# Antibody design against an Erysipelotrichaceae phosphopantetheine transferase

Target, a phosphopantetheine–protein transferase domain protein (possibly just one domain): MIGTDIFKINRISLKESLASSILTGDEWEEYRCLRNDEQKKVYLATHFCAKEAIFKATQDQQYLSYEILHKENGSPYVKNHPEIEISISHDGEYVVSFVYIQEK

Starting antibody Fv: VH: QVQLVQSGAEVKKPGASVKVSCKGSGYTFTDYWIHWVRQAPGQRLEWIGEIDPNSGEAKYNQKFKGRVTLTVDISASTAYMELSSLRSEDTAVYYCARLIAPPSSSIWGQGTLVTVSS VL: DVVMTQSPLSLPVTPGEPASISCRSSQSSYSSDYINIVNWYLQKPGQSPQLLIYGNSKRFSGVPDRFSGSGSGTDFTLKISRVEAEDVGVYYCMQVNFDIDTFGQGTKVEIK

Here is the predicted structure of the unmutated complex.
């Protein structure tokens, strides 16, 4: 199963109700430690875009059921979902996410 | 113990302004936004806006734009909502809240009754 | 402007029986600004509102598992598997959006 999403970063609002509805506990901890609003916008936009890509692959529209964290080398992974392979890229105004889920 | 404690009830005439205070305690005040919600008698909840205590940036429901101002005093751990040009329709209980739970508790102030009558 | 429409507006229930409350967003699910995120609040008589469900389906800390939430497209549902006397009050849905948060009209649940 394949999912993709593209998202314009400037569409993100730093509304707390939005961030807390998209981000899990561990993601929230990373988010709130970011120093400036631009980093927070990029973080929230990348996680929203990635979770939209997961939804397109799974048809499961639950943002808080998927937790996207980063390894030491900066690569993203979905916690407790080794079947979900994810790639996230952003350049300038846009974020793109690709999700591949291997079926048995 | 996390609390939001609001100022007392107010009675105002049409055309006046009201300023409701909301003091947060038991947590780091700047870590969480303060939301404002009102409820007219027998009516639905109505979101007014929210403010980031750290930056002072506020977001407003367009219905109230131009009449409502949200502010904070970080040193007093207190948020304020000021509503100007009061009308009888503004008679309501006004709540401050931390509306959304993760990773923290959702907490509401006790409410402040504002009565607008001639 | 986004409008959240709840149904029913009044829901008399018998204790022990299930209850279901629906909430619908006026925002098009094809809009690029659409966010499928709804929270549910309960306001018990004489009390401030309290959070029940967030992120469509997650129960807030301390909320009994007889409460469940779901959403599909622009339609969202709160279910109570077995209503208890303490569940009386007004239930509100709230859509989280990029710009503003919007409450529904409320559904008054009461014992008949």

The site runs from target F7 and R11 through the I12–K15 loop into a helical stretch carrying E16, S17, L18, S20 and S21. It also takes in W28, F48 and Q61–S65.

Binder residues are labelled heavy or light, and those without a chain label belong to the target. Numbering is sequential along each chain. All complexes here are models, and the binding outcomes are predicted from them, not measured.

## 1. Heavy P102S, light K58F, light V96Y

In the starting design, heavy P102 rests on target S20, light K58 on L64, and light V96 on S17 and L18. With the three swaps, predicted binding is reduced.

Heavy S102 leaves S20, light F58 stays on L64, and light Y96 trades L18 for S21. Lost proline packing or an oversized ring against the helix may be responsible.

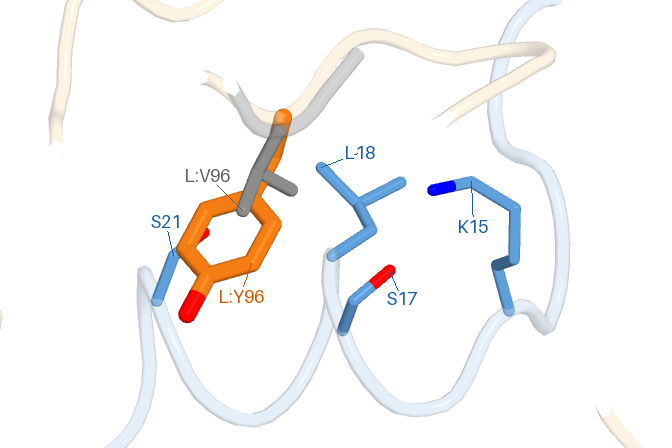
Light V96Y, old side chain gray and new orange, with target K15, S17, L18 and S21 in blue. Dashes in these pictures mark polar contacts in a single prediction; the text goes by what most predictions agree on, which may be fewer bonds.

## 2. Heavy I100N, light D33W, light V96Q

Heavy I100 lies against S17 and S20, light D33 forms a salt bridge with R11, and light V96 covers S17 and L18. Replacing them greatly reduces predicted binding.

Heavy N100 loses S20, and light W33 keeps contact with R11 but cannot pair with its charge. Light Q96 hydrogen-bonds to S17 and S21 while leaving L18. The new bonds probably cannot repay the lost salt bridge and nonpolar packing.

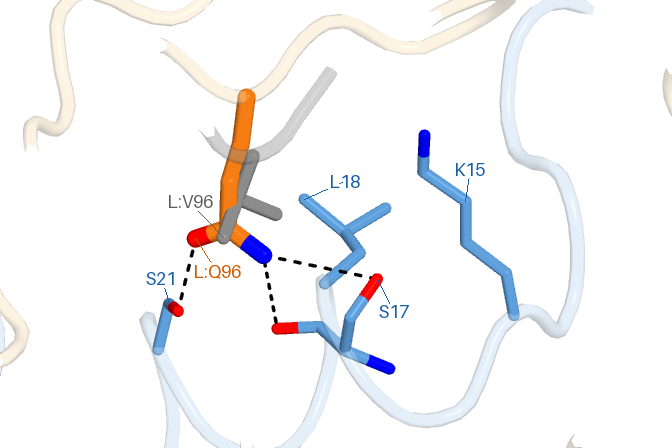
Light V96Q beside target K15, S17, L18 and S21.

## 3. Light S57K, light F98L

Light S57 hydrogen-bonds to Q62, while light F98 sits among F7, L18 and F48. Predicted binding is essentially unchanged, so the start remains the running best.

Light K57 lies along Q62. Light L98 shifts to I12 and keeps its backbone hydrogen bond to S13. Light I35 now meets L18 and F48, which may compensate for the missing ring.

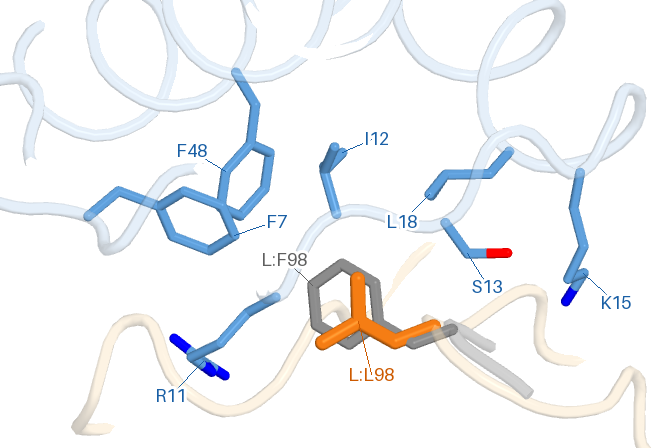
Light F98L among target F7, I12, S13, L18 and F48.

## 4. Heavy W33S, light N56S, light D101S

Heavy W33 spans L14, K15 and E16, and light N56 grazes Q61. Light D101 pairs with K15 and hydrogen-bonds to S17. With serine at all three positions, predicted binding is sharply reduced.

The variant cannot be placed reliably on the target, so its contacts are unknown. Removing both an aromatic surface and a salt bridge around K15 plausibly takes away an anchor.

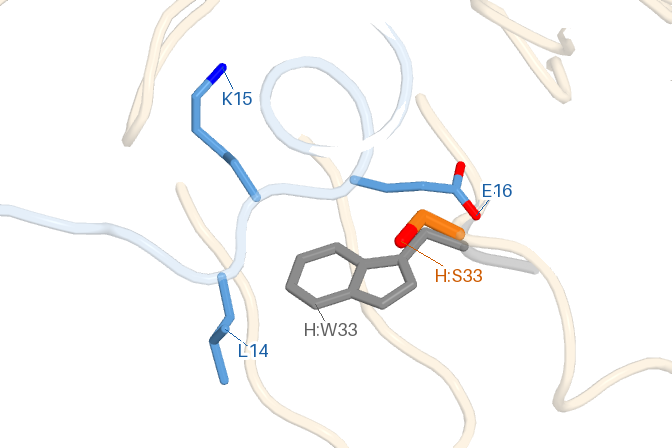
Heavy W33S, overlaid on the earlier design's pose, with target L14, K15 and E16.

## 5. Heavy I100V, light N56Y, light S57L

This round alters heavy I100, on S17 and S20, together with light N56 near Q61 and light S57, bonded to Q62. It leaves predicted binding about the same, and the swaps are dropped.

Heavy V100 makes a backbone hydrogen bond to S20, light Y56 only skims the surface, and light L57 leans on Q62. These positions seem to allow some variation.

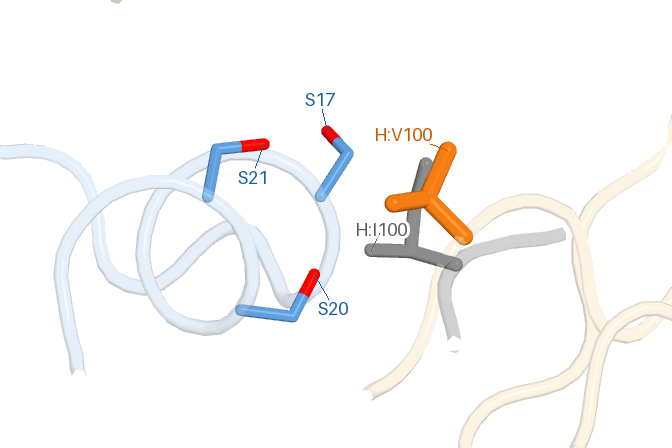
Heavy I100V next to target S17, S20 and S21.

## 6. Heavy A101V, light K58F

Heavy A101, in CDR-H3, has no lasting contact, and light K58, in CDR-L2, lies on L64. Predicted binding is improved, and both swaps enter the running best.

Heavy V101 reaches W28, while light F58 covers L64. Each puts a hydrophobic side chain against a hydrophobic partner, a likely source of the gain. Neither is tested alone, and light K58F was also part of the unsuccessful first round.

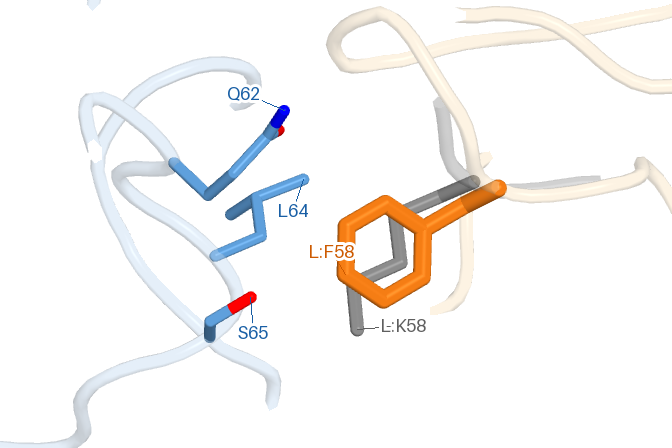
Light K58F with target Q62, L64 and S65.

## 7. Heavy Y32N, light I37L, light F58E

Heavy Y32 brushes E16 and R32, light I37 sits against S21 and Y63, and light F58 covers L64. Against the new running best, predicted binding is reduced.

Heavy N32 remains peripheral, and both light residues keep their partners. A carboxylate probably suits L64 less well than a ring does, though the altered branching of light L37 could also matter.

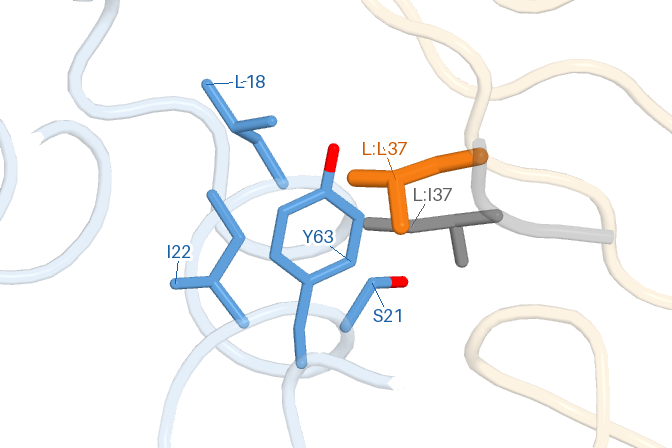
Light I37L near target L18, S21, I22 and Y63.

## 8. Light G55Y, light F58N, light I100Y

Light G55 is just within reach of Q62 and L64, light F58 rests on L64, and light I100 grazes K15. The combination strongly reduces predicted binding.

Light Y55 gains hydrogen bonds to S20 and contacts with S21 and L64, but light N58 loses its hold on the target. Light Y100 stays marginal. As in round 7, giving up the ring on L64 may be costly.

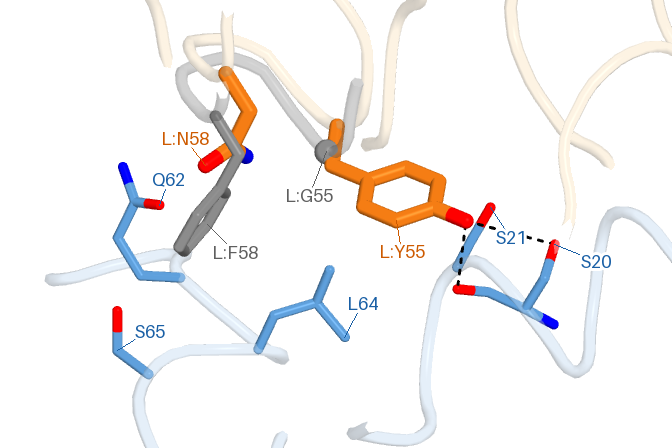
Light G55Y and light F58N with target S20, S21, Q62, L64 and S65.

## 9. Heavy L99F, light V96I, light N97D

Heavy L99 makes no consistent contact. In CDR-L3, light V96 meets S17 and L18, and light N97 has a backbone hydrogen bond to K15. Together the swaps improve predicted binding, and all three are carried forward.

Light I96 adds S21 without losing L18, unlike the earlier tyrosine and glutamine. Light D97 keeps the backbone bond, and its charge may complement K15. Heavy F99 only brushes S17. A snugger fit against the helix is plausible, but the contributions cannot be separated.

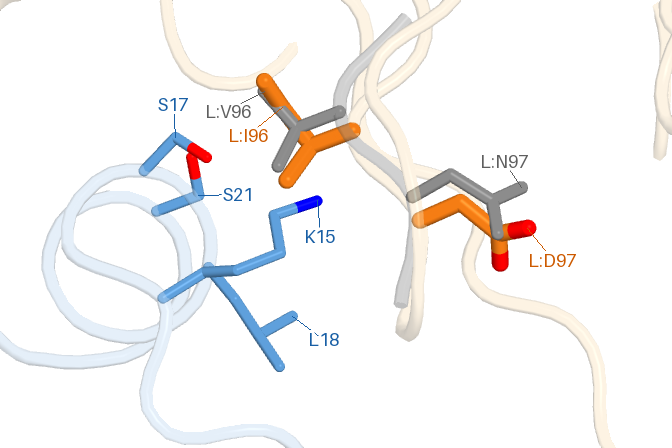
Light V96I and light N97D beside target K15, S17, L18 and S21.

## 10. Heavy P102S, light S57N, light I100W

All three old residues now make only glancing contact: heavy P102 with S20 and G25, light S57 with Q62, and light I100 with K15. Predicted binding is reduced.

Light N57 hydrogen-bonds to Q62 and light W100 stays marginal, while heavy S102 disengages and heavy K59 leaves K15. Proline may help by holding CDR-H3 in shape, which would also fit round 1.

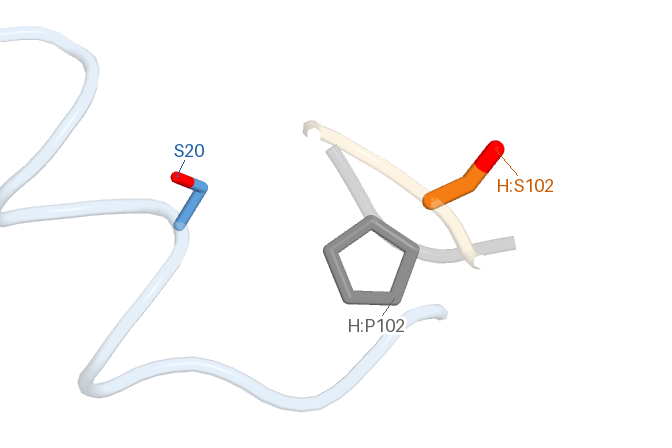
Heavy P102S near target S20.

## 11. Light Y54F, light D97I

Light Y54, a framework residue, lies against L64, and light D97 has the backbone bond to K15. This pair of swaps reduces predicted binding.

Both contacts survive, but heavy K59 loses K15 and light F98 loses R11. Removing a negative charge near K15 may contribute, although the direct contacts do not explain the result.

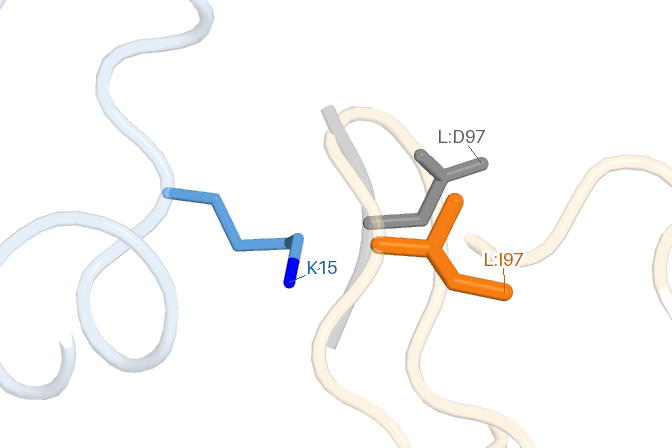
Light D97I with target K15.

## 12. Heavy S55N, light Y34G, light I100T

Heavy S55 has no stable partner, light Y34 skims R11, and light I100 skims K15. The result is reduced predicted binding.

The new residues engage just as little, but neighbouring light D33 loses its salt bridge to R11. Glycine may loosen CDR-L1 enough to disturb that pairing.

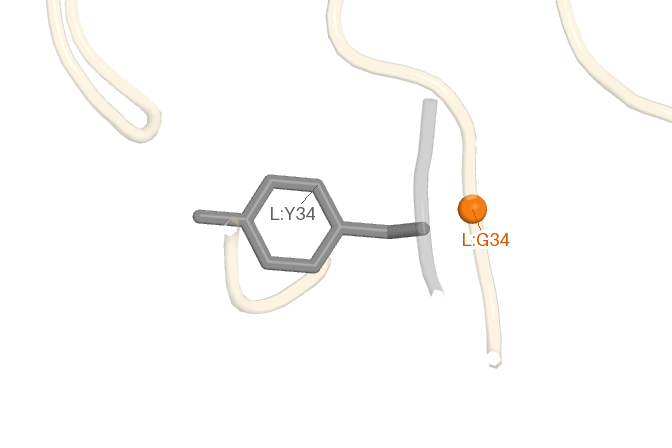
Light Y34G, with no target residue near enough to be drawn.

## 13. Heavy P102Q, light I96H, light F98D

Heavy P102 grazes S20 and G25, and light I96 covers S17, L18 and S21. Light F98 nestles among F7, R11, I12 and F48. Here predicted binding is greatly reduced.

Heavy Q102 makes only faint contacts. Light H96 hydrogen-bonds to S17 but loses L18, and light D98 retains only the backbone bond to S13. Stripping nonpolar contact from both CDR-L3 positions, and putting a charge by a hydrophobic patch, is the likely cause.

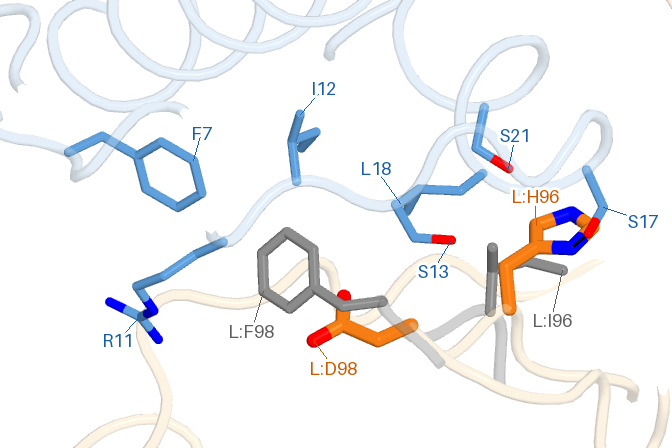
Light F98D and light I96H with target F7, R11, I12, S13, S17, L18 and S21.

## 14. Light I37L, light S57R, light D99Y

Light I37 contacts S21 and Y63, while light S57 and light D99 hardly reach Q62 and K15, respectively. Predicted binding is reduced, leaving the round 9 design as the running best.

Light L37 keeps the same partners. Light R57 adds a salt bridge to D60 and hydrogen bonds to Q62 and S65, and light Y99 engages S13 and the R11 backbone. These gains do not explain the decline. Heavy K59 does lose K15, and light I37L, shared with round 7, may fit poorly.

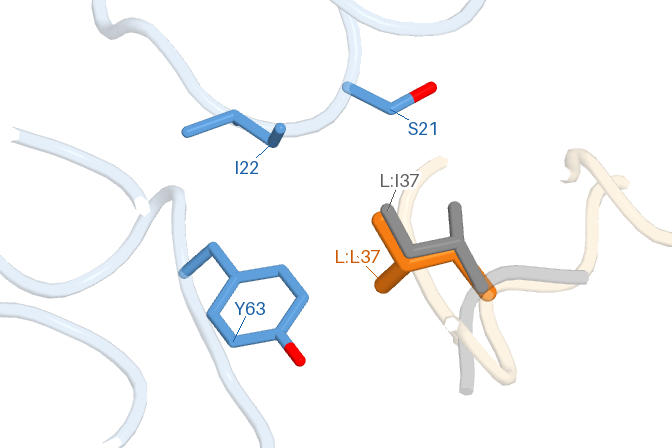
Light I37L against target S21, I22 and Y63.

## 15. Heavy I100P, light I35L, light I37P

Heavy I100 has a backbone hydrogen bond to S20, light I35 touches F48, and light I37 meets S21 and Y63. With these swaps predicted binding is improved, and all three are kept.

Both prolines preserve the earlier contacts. Light L35 now reaches F48, K51, E52 and Y63, and both it and light Y34 form backbone hydrogen bonds to E52. Heavy P102 gains T24. The prolines may favor loop shapes that seat their neighbours better, though no swap is isolated.

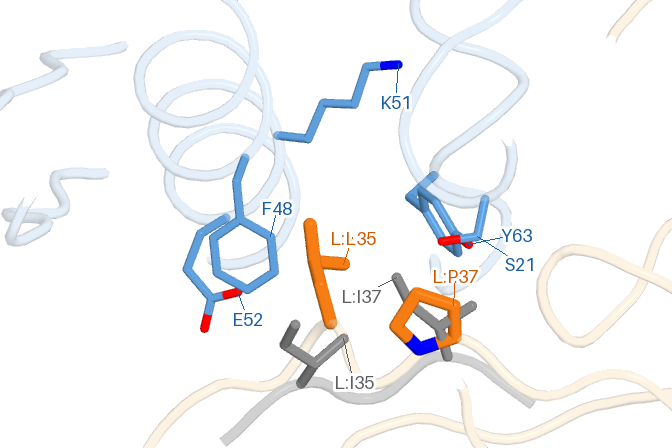
Light I35L and light I37P, with the old binder overlaid on the new pose, beside target S21, F48, K51, E52 and Y63.

## The best design

Round 15 gives the overall best: VH: QVQLVQSGAEVKKPGASVKVSCKGSGYTFTDYWIHWVRQAPGQRLEWIGEIDPNSGEAKYNQKFKGRVTLTVDISASTAYMELSSLRSEDTAVYYCARFPVPPSSSIWGQGTLVTVSS VL: DVVMTQSPLSLPVTPGEPASISCRSSQSSYSSDYLNPVNWYLQKPGQSPQLLIYGNSFRFSGVPDRFSGSGSGTDFTLKISRVEAEDVGVYYCMQIDFDIDTFGQGTKVEIK

It carries heavy L99F, heavy I100P and heavy A101V, plus the light-chain swaps I35L, I37P, K58F, V96I and N97D. Predicted binding is greatly improved over the start, and the interface is modeled with confidence.

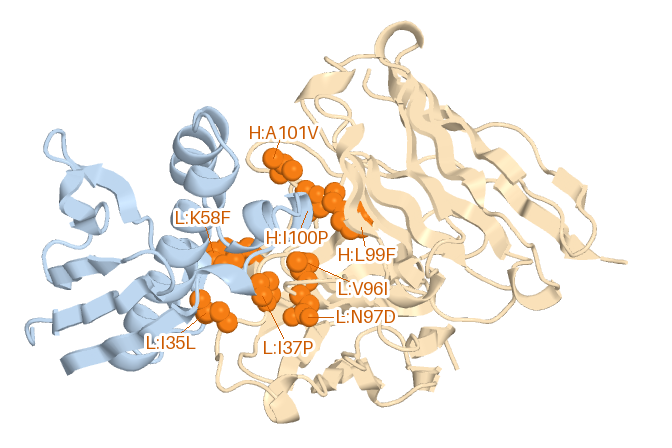
The whole final complex, target pale blue and binder pale orange, with side chains that differ from the start as orange spheres.

## What this target wants

The predictions favor close nonpolar packing around a few polar anchors. Because swaps always come in groups, preferences at single positions are inferences.

Around target K15–S17, they favor keeping aromatic heavy W33, the hydrogen-bonding heavy H35 and heavy E50, and acidic light D97 and light D101. Light D33 supplies the charge partner for R11.

For packing, they favor a branched aliphatic residue at light 96 against L18, phenylalanine at light 58 on L64, and valine at heavy 101 on W28. Light 98 suits a hydrophobic residue, with leucine apparently tolerated in place of phenylalanine. Leucine at light 35, alongside prolines at light 37, heavy 100 and heavy 102, completes the best modeled arrangement.

The predictions disfavor polar or aromatic replacements at light 96, polar ones at light 58, aspartate at light 98, and trimming the anchors around K15. Extra hydrogen bonds alone are a poor guide, since several variants gain them while predicted binding falls.